The starting design is a nanobody set against FK506-binding protein 2 from Yarrowia lipolytica. Every structure and effect described here is a prediction, and none rests on a binding measurement.

Target sequence: TEEKLAKLQIGILKKISPEECTQKARKGDTVSVHYTGKLEDGTVFDSSVERGQPIQFPLGTGRVIPGWDQGILGMCVGEKRKLTIPPHLAYGKQGAGRVIPPDSTLIFTTELVSIDNDGDRDEL

Starting binder sequence: EVQLVESGGGVVQPGGSLRLSCAASGFTVKGYPLYWYRQAAGIERELIASISINGITDYADSVKGRFTISRDNSENTMYLQMNSLRAEDTGLYYCVKVTVYLGPPGRHPVSEHWGQGTLVTVSS

Predicted complex (target, then binder):
């Protein structure tokens, strides 16, 4: 019996060289992220790129869907990733209004624009 | 403040045409999924047309082939072209802007902003 995909899938769309990647996003960092989110049928339901303003949030703290908290960890500034997020790491059986149907797999392209901490990273 | 103002409703004979406009302020129509709903007396609101951020449209079977949703980003306005109107198209027509939040399960992952509606009456 084939089970549906149970895990977040992470693809690297733009890799940052080790020499250029001096910091990686960690749990607790405040990060700024550009993204475009779509359904499997190609419908774009949200895009910070179209609005011109990245989303800022504390990573790994439950402020965003679990697929984001997991999928953005370890990104270098400037890195781009494709996140394919199964429903249980997104909006589950409830979906989100009429925009995201129940049991939807979501596909995001993400770019880490900046890590916005005020200098406290090394003390954790 | 987000506002949506519908216009273009009126009285029209069967077989006629109307174009509804939805002028937006406080947000850019380009960056959000947009919807037209209608409500006939004594009936629940019916989703009749949608347009995604990337321009994918969908229609209720009752209006497919007769109604066309569109968006003009330069005028920050959404339109509904209604052709071959029928008596059953009579109702109050609303435009709706939807925002999907990436927040955790159990918060309100969707917010909707509704216009006041514009009345369409199809009668001889």
């Amino acid at each position: 019996t084939e089970e549906k995909l149970a895990k977040l899938q992470i693809g690297i769309l733009k890799k940052i060289s080790p020499e250029e990647c001096t910091q990686k996003a960690r749990k607790g960092d405040t990060v700024s992220v550009h993204y475009t989110g779509k359904l499997e049928d190609g419908t774009v339901f949200d895009s910070s790129v179209e609005r011109g303003q990245p989303i800022q949030f504390p990573l790994g703290t439950g402020r965003v869907i679990p697929g984001w908290d997991q999928g953005i960890l370890g990104m270098c500034v400037g890195e781009k990733r494709k996140l394919t997020i199964p429903p249980h790491l997104a909006y589950g059986k409830q979906g989100a209004g009429r925009v995201i149907p129940p049991d939807s797999t979501l596909i995001f392209t993400t770019e880490l624009v900046s890590i916005d901490n005020d200098g406290d990273r090394d003390e954790l | 403040e987000v506002q949506l103002v519908e216009s273009g409703g009126g009285v029209v004979q069967p077989g006629g045409s109307l174009r509804l406009s939805c002028a937006a302020s406080g947000f850019t129509v380009k960056g959000y999924p947009l919807y037209w709903y209608r409500q006939a007396a004594g009936i629940e609101r019916e989703l009749i047309a949608s347009i995604s951020i990337n321009g994918i449209t969908d229609y209720a079977d009752s209006v497919k082939g007769r109604f066309t949703i569109s968006r003009d980003n330069s005028e920050n306005t959404m339109y509904l072209q209604m052709n071959s109107l029928r008596a059953e198209d009579t109702g109050l027509y609303y435009c709706v802007k939807v925002t999907v939040y990436l927040g955790p399960p159990g918060r309100h992952p969707v917010s909707e902003h509704w216009g006041q509606g514009t009345l369409v009456t199809v009668s001889s």

Residues are numbered sequentially along each chain, not by an antibody scheme. The binder's third binding loop, CDR3, places Leu102 against the target's aromatic Tyr35, Trp68 and Phe108, with a backbone hydrogen bond to target Ile65. In CDR2, binder Ile53 and Asn54 hydrogen-bond to the backbone around target Val44. In CDR1, binder Lys30 forms a salt bridge with target Glu50, while the framework meets target Arg98.

## Variant 1: CDR1 and CDR2

What happens if we change binder lysine 30 to methionine and isoleucine 53 to tyrosine?

Result: The predicted effect is strongly negative, and the start remains the running best. Lys30 had paired with target Glu50, and Ile53 had rested against target Val44, Asp46 and Glu50. Now the binder cannot be placed reliably. Methionine has no charge and tyrosine may be too bulky, but we cannot separate their effects.

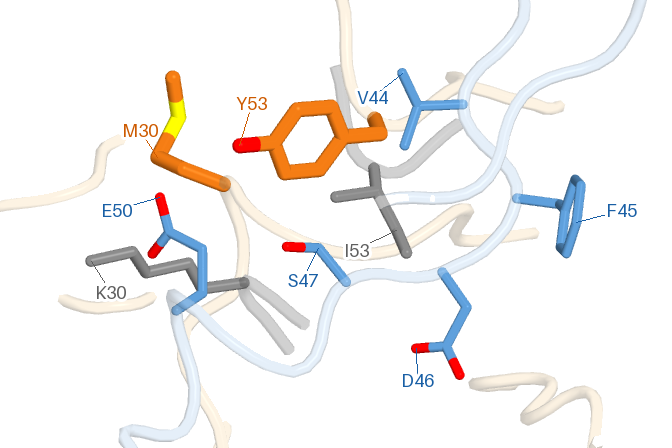
Binder lysine 30 to methionine and isoleucine 53 to tyrosine near target Val44, Asp46 and Glu50, with old side chains gray, new ones orange and target residues blue. Each close-up shows one of several predicted models, with close polar atoms joined by dashes; the description keeps to bonds found in a majority of the models.

## Variant 2: Position 104

Does changing binder proline 104 to leucine matter?

Result: The predicted effect is about neutral, so proline stays. Proline lies against target Arg63, and leucine reaches target Gly62 as well. Elsewhere, binder Asn54 meets target Thr43 and binder Val110 meets target Gly97. Extra contact need not mean a better design.

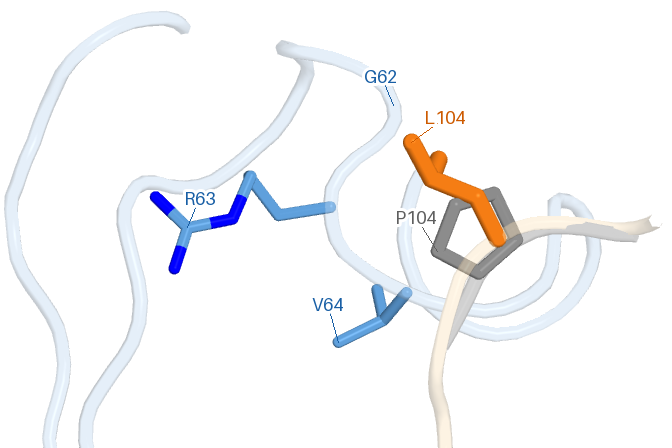
Binder proline 104 to leucine beside target Gly62, Arg63 and Val64.

## Variant 3: Across the loops

How does the binder fare with lysine 30 to arginine, isoleucine 56 to arginine and glycine 106 to aspartate?

Result: A slightly positive predicted effect makes this the running best. Arg30 keeps the salt bridge to target Glu50 and also lies against it. Where Ile56 only touched target Thr43, Arg56 adds contact with target Gly42 and a hydrogen bond to the backbone of target Asp41. Position 106 makes no lasting contact either way. Arginine's long reach plausibly helps, though no substitution is tested alone.

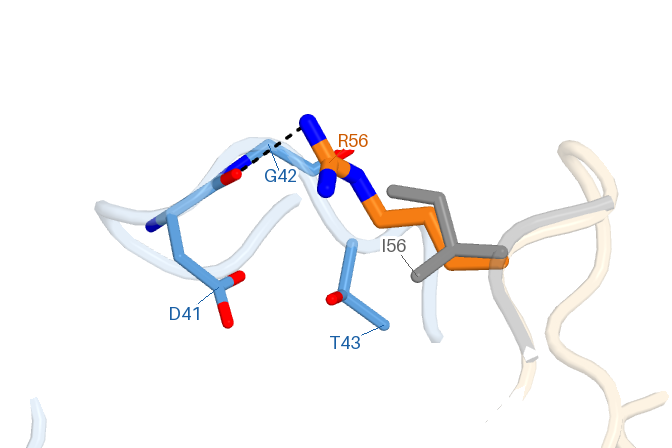
Binder isoleucine 56 to arginine beside target Asp41, Gly42 and Thr43.

## Variant 4: Position 104 revisited

On this new background, what does binder proline 104 to leucine do?

Result: Again the predicted effect is roughly neutral, and the running best stands. This time leucine trades proline's contact with target Arg63 for target Ile65 and Tyr91. Its differing placements suggest that this part of the loop has no single snug site to fill.

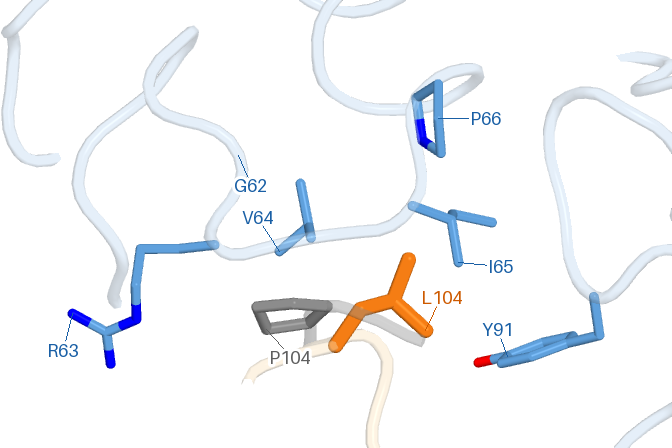
Binder proline 104 to leucine among target Arg63, Ile65 and Tyr91.

## Variant 5: Position 102

Does the target's aromatic pocket notice a change of binder leucine 102 to isoleucine?

Result: The predicted effect is essentially nil, and leucine is retained. Isoleucine keeps the contacts with target Tyr35, Trp68 and Phe108 and the backbone bond to target Ile65, which it now also leans on. The pocket appears to accept either branching pattern in a hydrophobic side chain of this size.

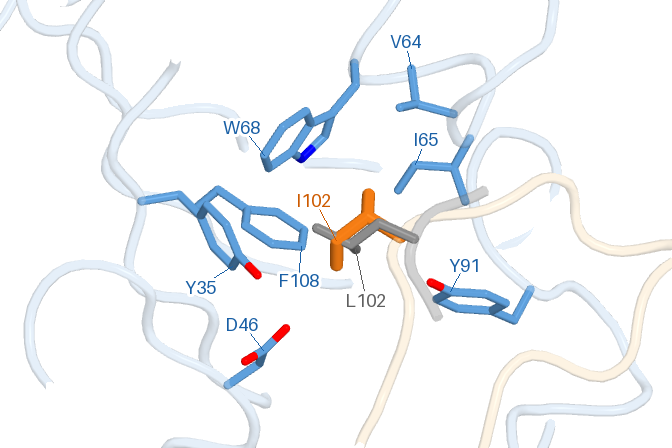
Binder leucine 102 to isoleucine among target Tyr35, Ile65, Trp68 and Phe108.

## Variant 6: Positions 31, 56 and 102

What would you expect from binder glycine 31 to tyrosine, arginine 56 to leucine and leucine 102 to methionine?

Result: The predicted effect is sharply negative, and none is kept. Gly31 had grazed target Ser47, Glu50 and Arg51, Arg56 had bonded to target Asp41, and Leu102 had occupied the pocket. No dependable arrangement now emerges. A ring may not fit where glycine sat, but either other substitution could contribute.

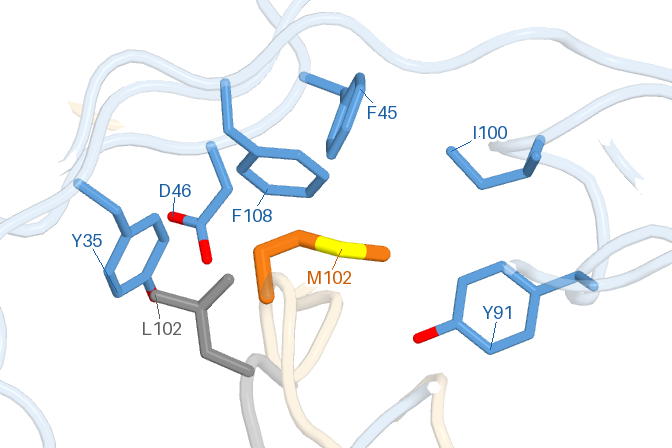
Binder leucine 102 to methionine near target Tyr35, Phe45 and Phe108, with the old binder overlaid on the new pose.

## Variant 7: Positions 53 and 101

Suppose we change binder isoleucine 53 to arginine and tyrosine 101 to lysine: what follows?

Result: The running best stays, because the predicted effect is strongly negative. Ile53 had lain along target Val44 to Ser47 and Glu50, and the backbone of Tyr101 had bonded to target Tyr91. The new complex is too uncertain to read. Despite the acidic target residues nearby, position 53 may need compact shape more than positive charge, although the lysine could also be responsible.

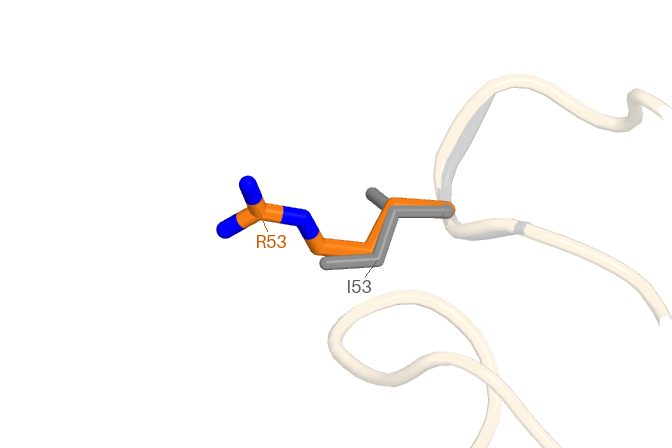
Binder isoleucine 53 to arginine, with the old binder overlaid on the new pose and no target residue near enough to draw.

## Variant 8: Position 35

What comes of changing the binder's own tyrosine 35 to leucine?

Result: The predicted effect is positive, giving a new running best. Tyrosine had pressed against target Arg98, which leucine only brushes, and binder Tyr37 loses its hydrogen bond to that arginine.

CDR3 shifts too. The backbone bond to target Tyr91 passes from binder Tyr101 to Gly103, binder Val100 exchanges target Val99 for Asp46, and binder Pro104 meets target Val64. The gain belongs to this one substitution, perhaps because a smaller side chain lets the binder settle differently.

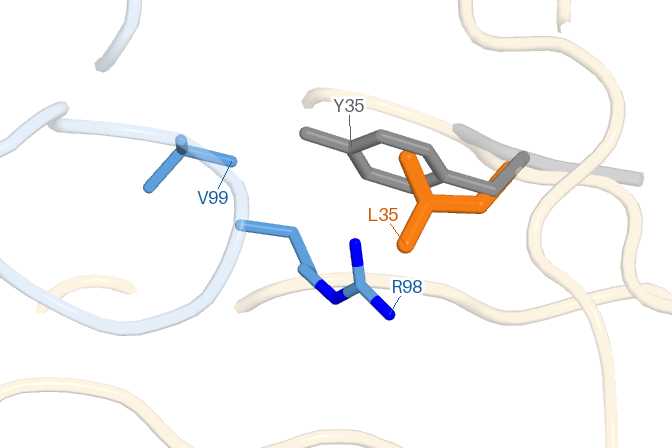
Binder tyrosine 35 to leucine beside target Arg98 and Val99.

## Variant 9: Positions 54, 104 and 105

Where do binder asparagine 54 to isoleucine, proline 104 to serine and proline 105 to leucine take us?

Result: With a heavily negative predicted effect, the variant is dropped. Asn54 had bonded to the backbone of target Gly42 and Val44, while the prolines had rested on target Val64 and Tyr91. The binder now has no trustworthy placement. Isoleucine's side chain cannot form hydrogen bonds, and removing both prolines may loosen CDR3. Either could explain the loss.

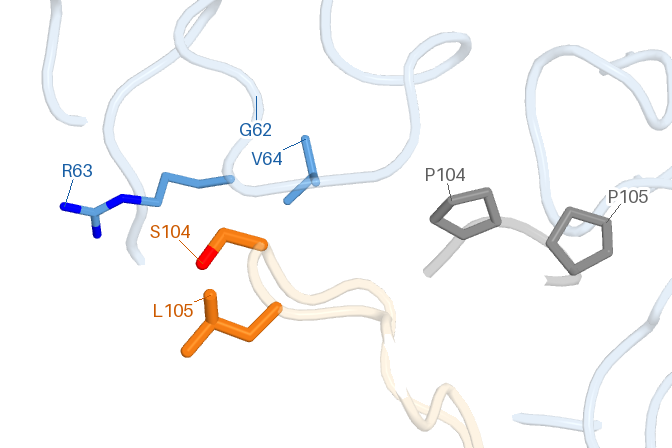
Binder proline 104 to serine and proline 105 to leucine near target Gly62, Arg63 and Val64, with the old binder overlaid on the new pose.

## Variant 10: Positions 32, 56 and 107

How about binder tyrosine 32 to glutamine, arginine 56 to leucine and arginine 107 to aspartate?

Result: The predicted effect is negative by a wide margin, leaving the running best unchanged. Gln32 only skims target Arg51, where tyrosine had rested. Leu56 still touches target Thr43 but loses the bond to target Asp41. Asp107 removes a like-charge pairing with target Arg63 yet finds no steady partner. Any relief from repulsion seems outweighed by the losses.

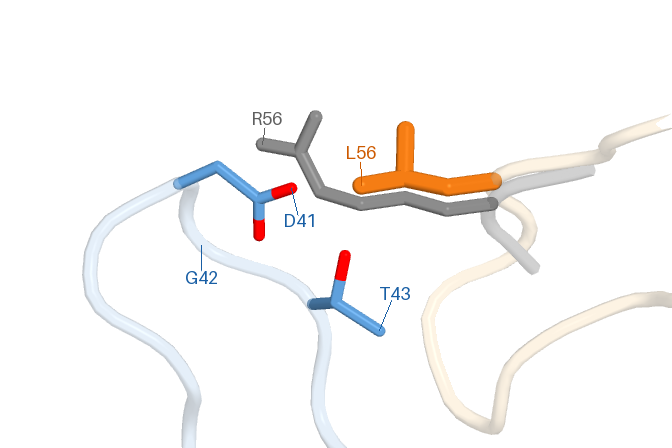
Binder arginine 56 to leucine beside target Asp41, Gly42 and Thr43.

## Variant 11: Position 52

What does binder serine 52 to arginine do by itself?

Result: Its predicted effect is strongly negative, so serine remains. Serine had only light contact with target Thr43 and Val44, yet with arginine no convincing complex forms. A long, charged side chain probably disturbs the close approach of neighboring binder Ile53 and Asn54. Light contact does not guarantee spare room.

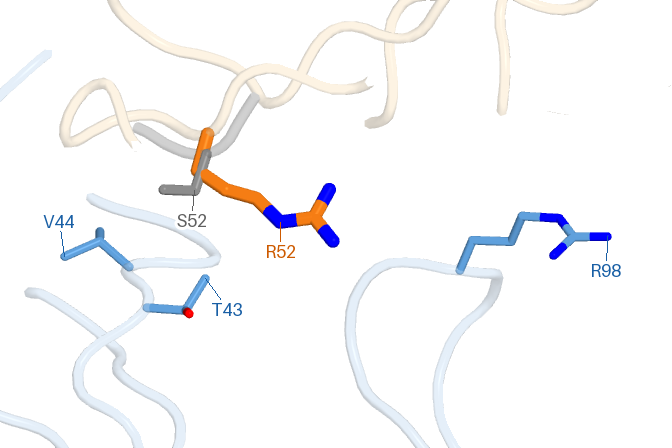
Binder serine 52 to arginine with target Thr43, Val44 and Arg98.

## Variant 12: Positions 100, 103 and 104

How does the binder respond to valine 100 to leucine, glycine 103 to tyrosine and proline 104 to leucine?

Result: The predicted effect is negative, and the running best holds. Position 100 moves from target Asp46 to Phe45, Tyr91 and Ile100. Tyr103 gives up glycine's backbone bond to target Tyr91, touching target Phe57 and hydrogen-bonding to target Arg63. Position 104 leaves target Val64 for Ile65 and a backbone bond with target Arg63. Meanwhile, binder Leu102 loses its backbone bond to target Ile65, suggesting that the new contacts disturb the loop's seating.

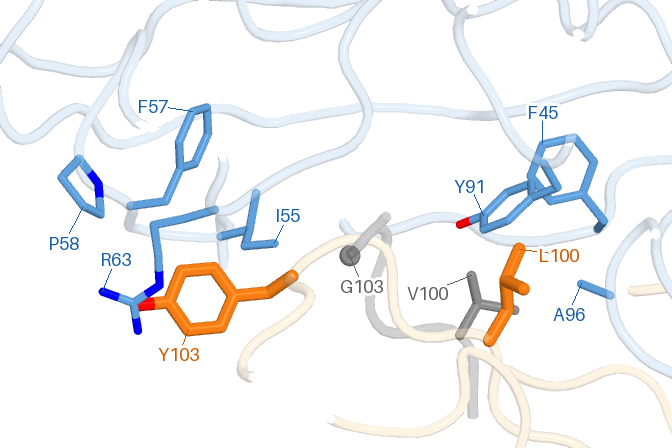
Binder valine 100 to leucine and glycine 103 to tyrosine among target Phe45, Phe57, Arg63 and Tyr91.

## Variant 13: Positions 103 and 105

And if binder glycine 103 to tyrosine comes with proline 105 to glycine?

Result: The predicted effect is slightly positive, and both enter the running best. Gly103 and Pro105 had each engaged target Tyr91. Now Tyr103 merely brushes target Arg63, Ile65 and Tyr91, and Gly105 grazes target Ala90. However, binder Tyr101 regains its backbone bond to target Tyr91, and binder Val100 returns from target Asp46 to Phe45 and Val99. Those hydrophobic neighbors suit valine, so the pair's benefit may be indirect.

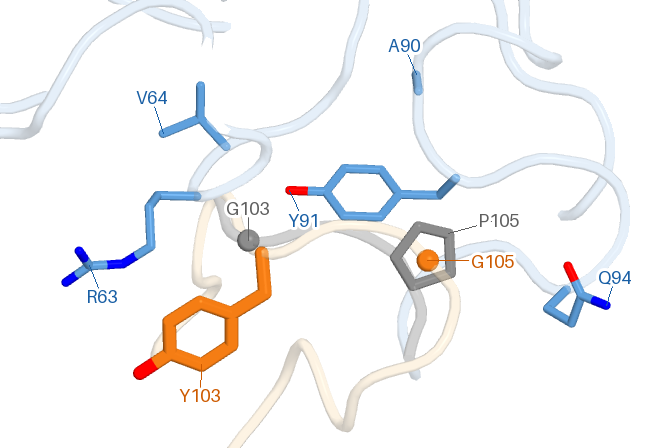
Binder glycine 103 to tyrosine and proline 105 to glycine near target Arg63, Ala90 and Tyr91.

## Variant 14: Positions 56, 100 and 104

What do you make of binder arginine 56 to aspartate, valine 100 to leucine and proline 104 to leucine?

Result: A large negative predicted effect rules this variant out. Asp56 keeps a hydrogen bond to target Thr43 but loses the one to target Asp41, whose charge may repel it. Leu100 keeps target Phe45 and swaps target Val99 for Tyr91 and Ile100. Leu104 keeps target Val64, adding target Ile65, Tyr91 and a backbone bond to target Arg63. Since Leu104 alone was neutral in earlier backgrounds, suspicion falls on the other two.

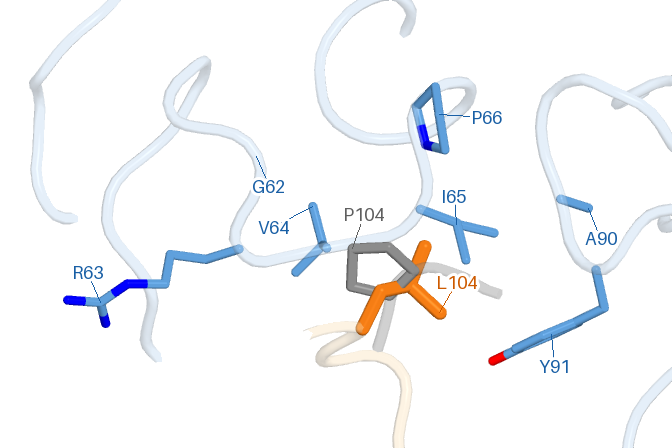
Binder proline 104 to leucine among target Arg63, Val64, Ile65 and Tyr91.

## The overall best

Variant 13 is the overall best, with a strongly positive predicted effect relative to the start. It carries lysine 30 to arginine, tyrosine 35 to leucine, isoleucine 56 to arginine, glycine 103 to tyrosine, proline 105 to glycine and glycine 106 to aspartate.

Final binder sequence: EVQLVESGGGVVQPGGSLRLSCAASGFTVRGYPLLWYRQAAGIERELIASISINGRTDYADSVKGRFTISRDNSENTMYLQMNSLRAEDTGLYYCVKVTVYLYPGDRHPVSEHWGQGTLVTVSS

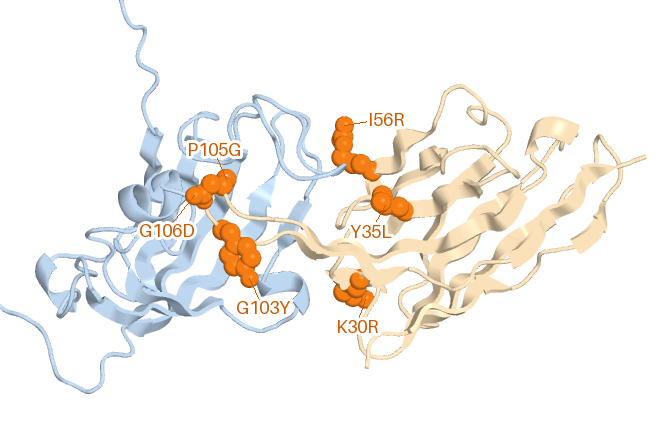
The whole final complex, with the target pale blue, the binder pale orange and side chains that differ from the start as orange spheres.

## What does this target want?

The predictions favor a hydrophobic CDR3 secured by backbone hydrogen bonds. In the confidently modelled final interface, binder Leu102 sits against target Tyr35, Val64, Trp68 and Phe108, and isoleucine does about as well where tried. The backbones of binder Tyr101 and Leu102 bond to target Tyr91 and Ile65. Around them, binder Pro33, Val98, Val100, Pro109 and Val110 cover target Phe45, Tyr91, Ala96 and Val99.

Along target Asp41 to Val44, the predictions favor a binder with small Ser52, compact hydrophobic Ile53, and hydrogen-bonding Asn54 and Arg56. They also prefer leucine to tyrosine at binder position 35, and the best design keeps binder Tyr32 against target Arg51.

The clearest thing to avoid in the binder is arginine at 52. Larger residues at 53, isoleucine at 54, leucine or aspartate at 56 and leucine at 100 also look unfavorable, though each appears only alongside other substitutions. Throughout, preserving the backbone bonds to target Val44 and Ile65 seems to matter more for predicted binding than adding contacts.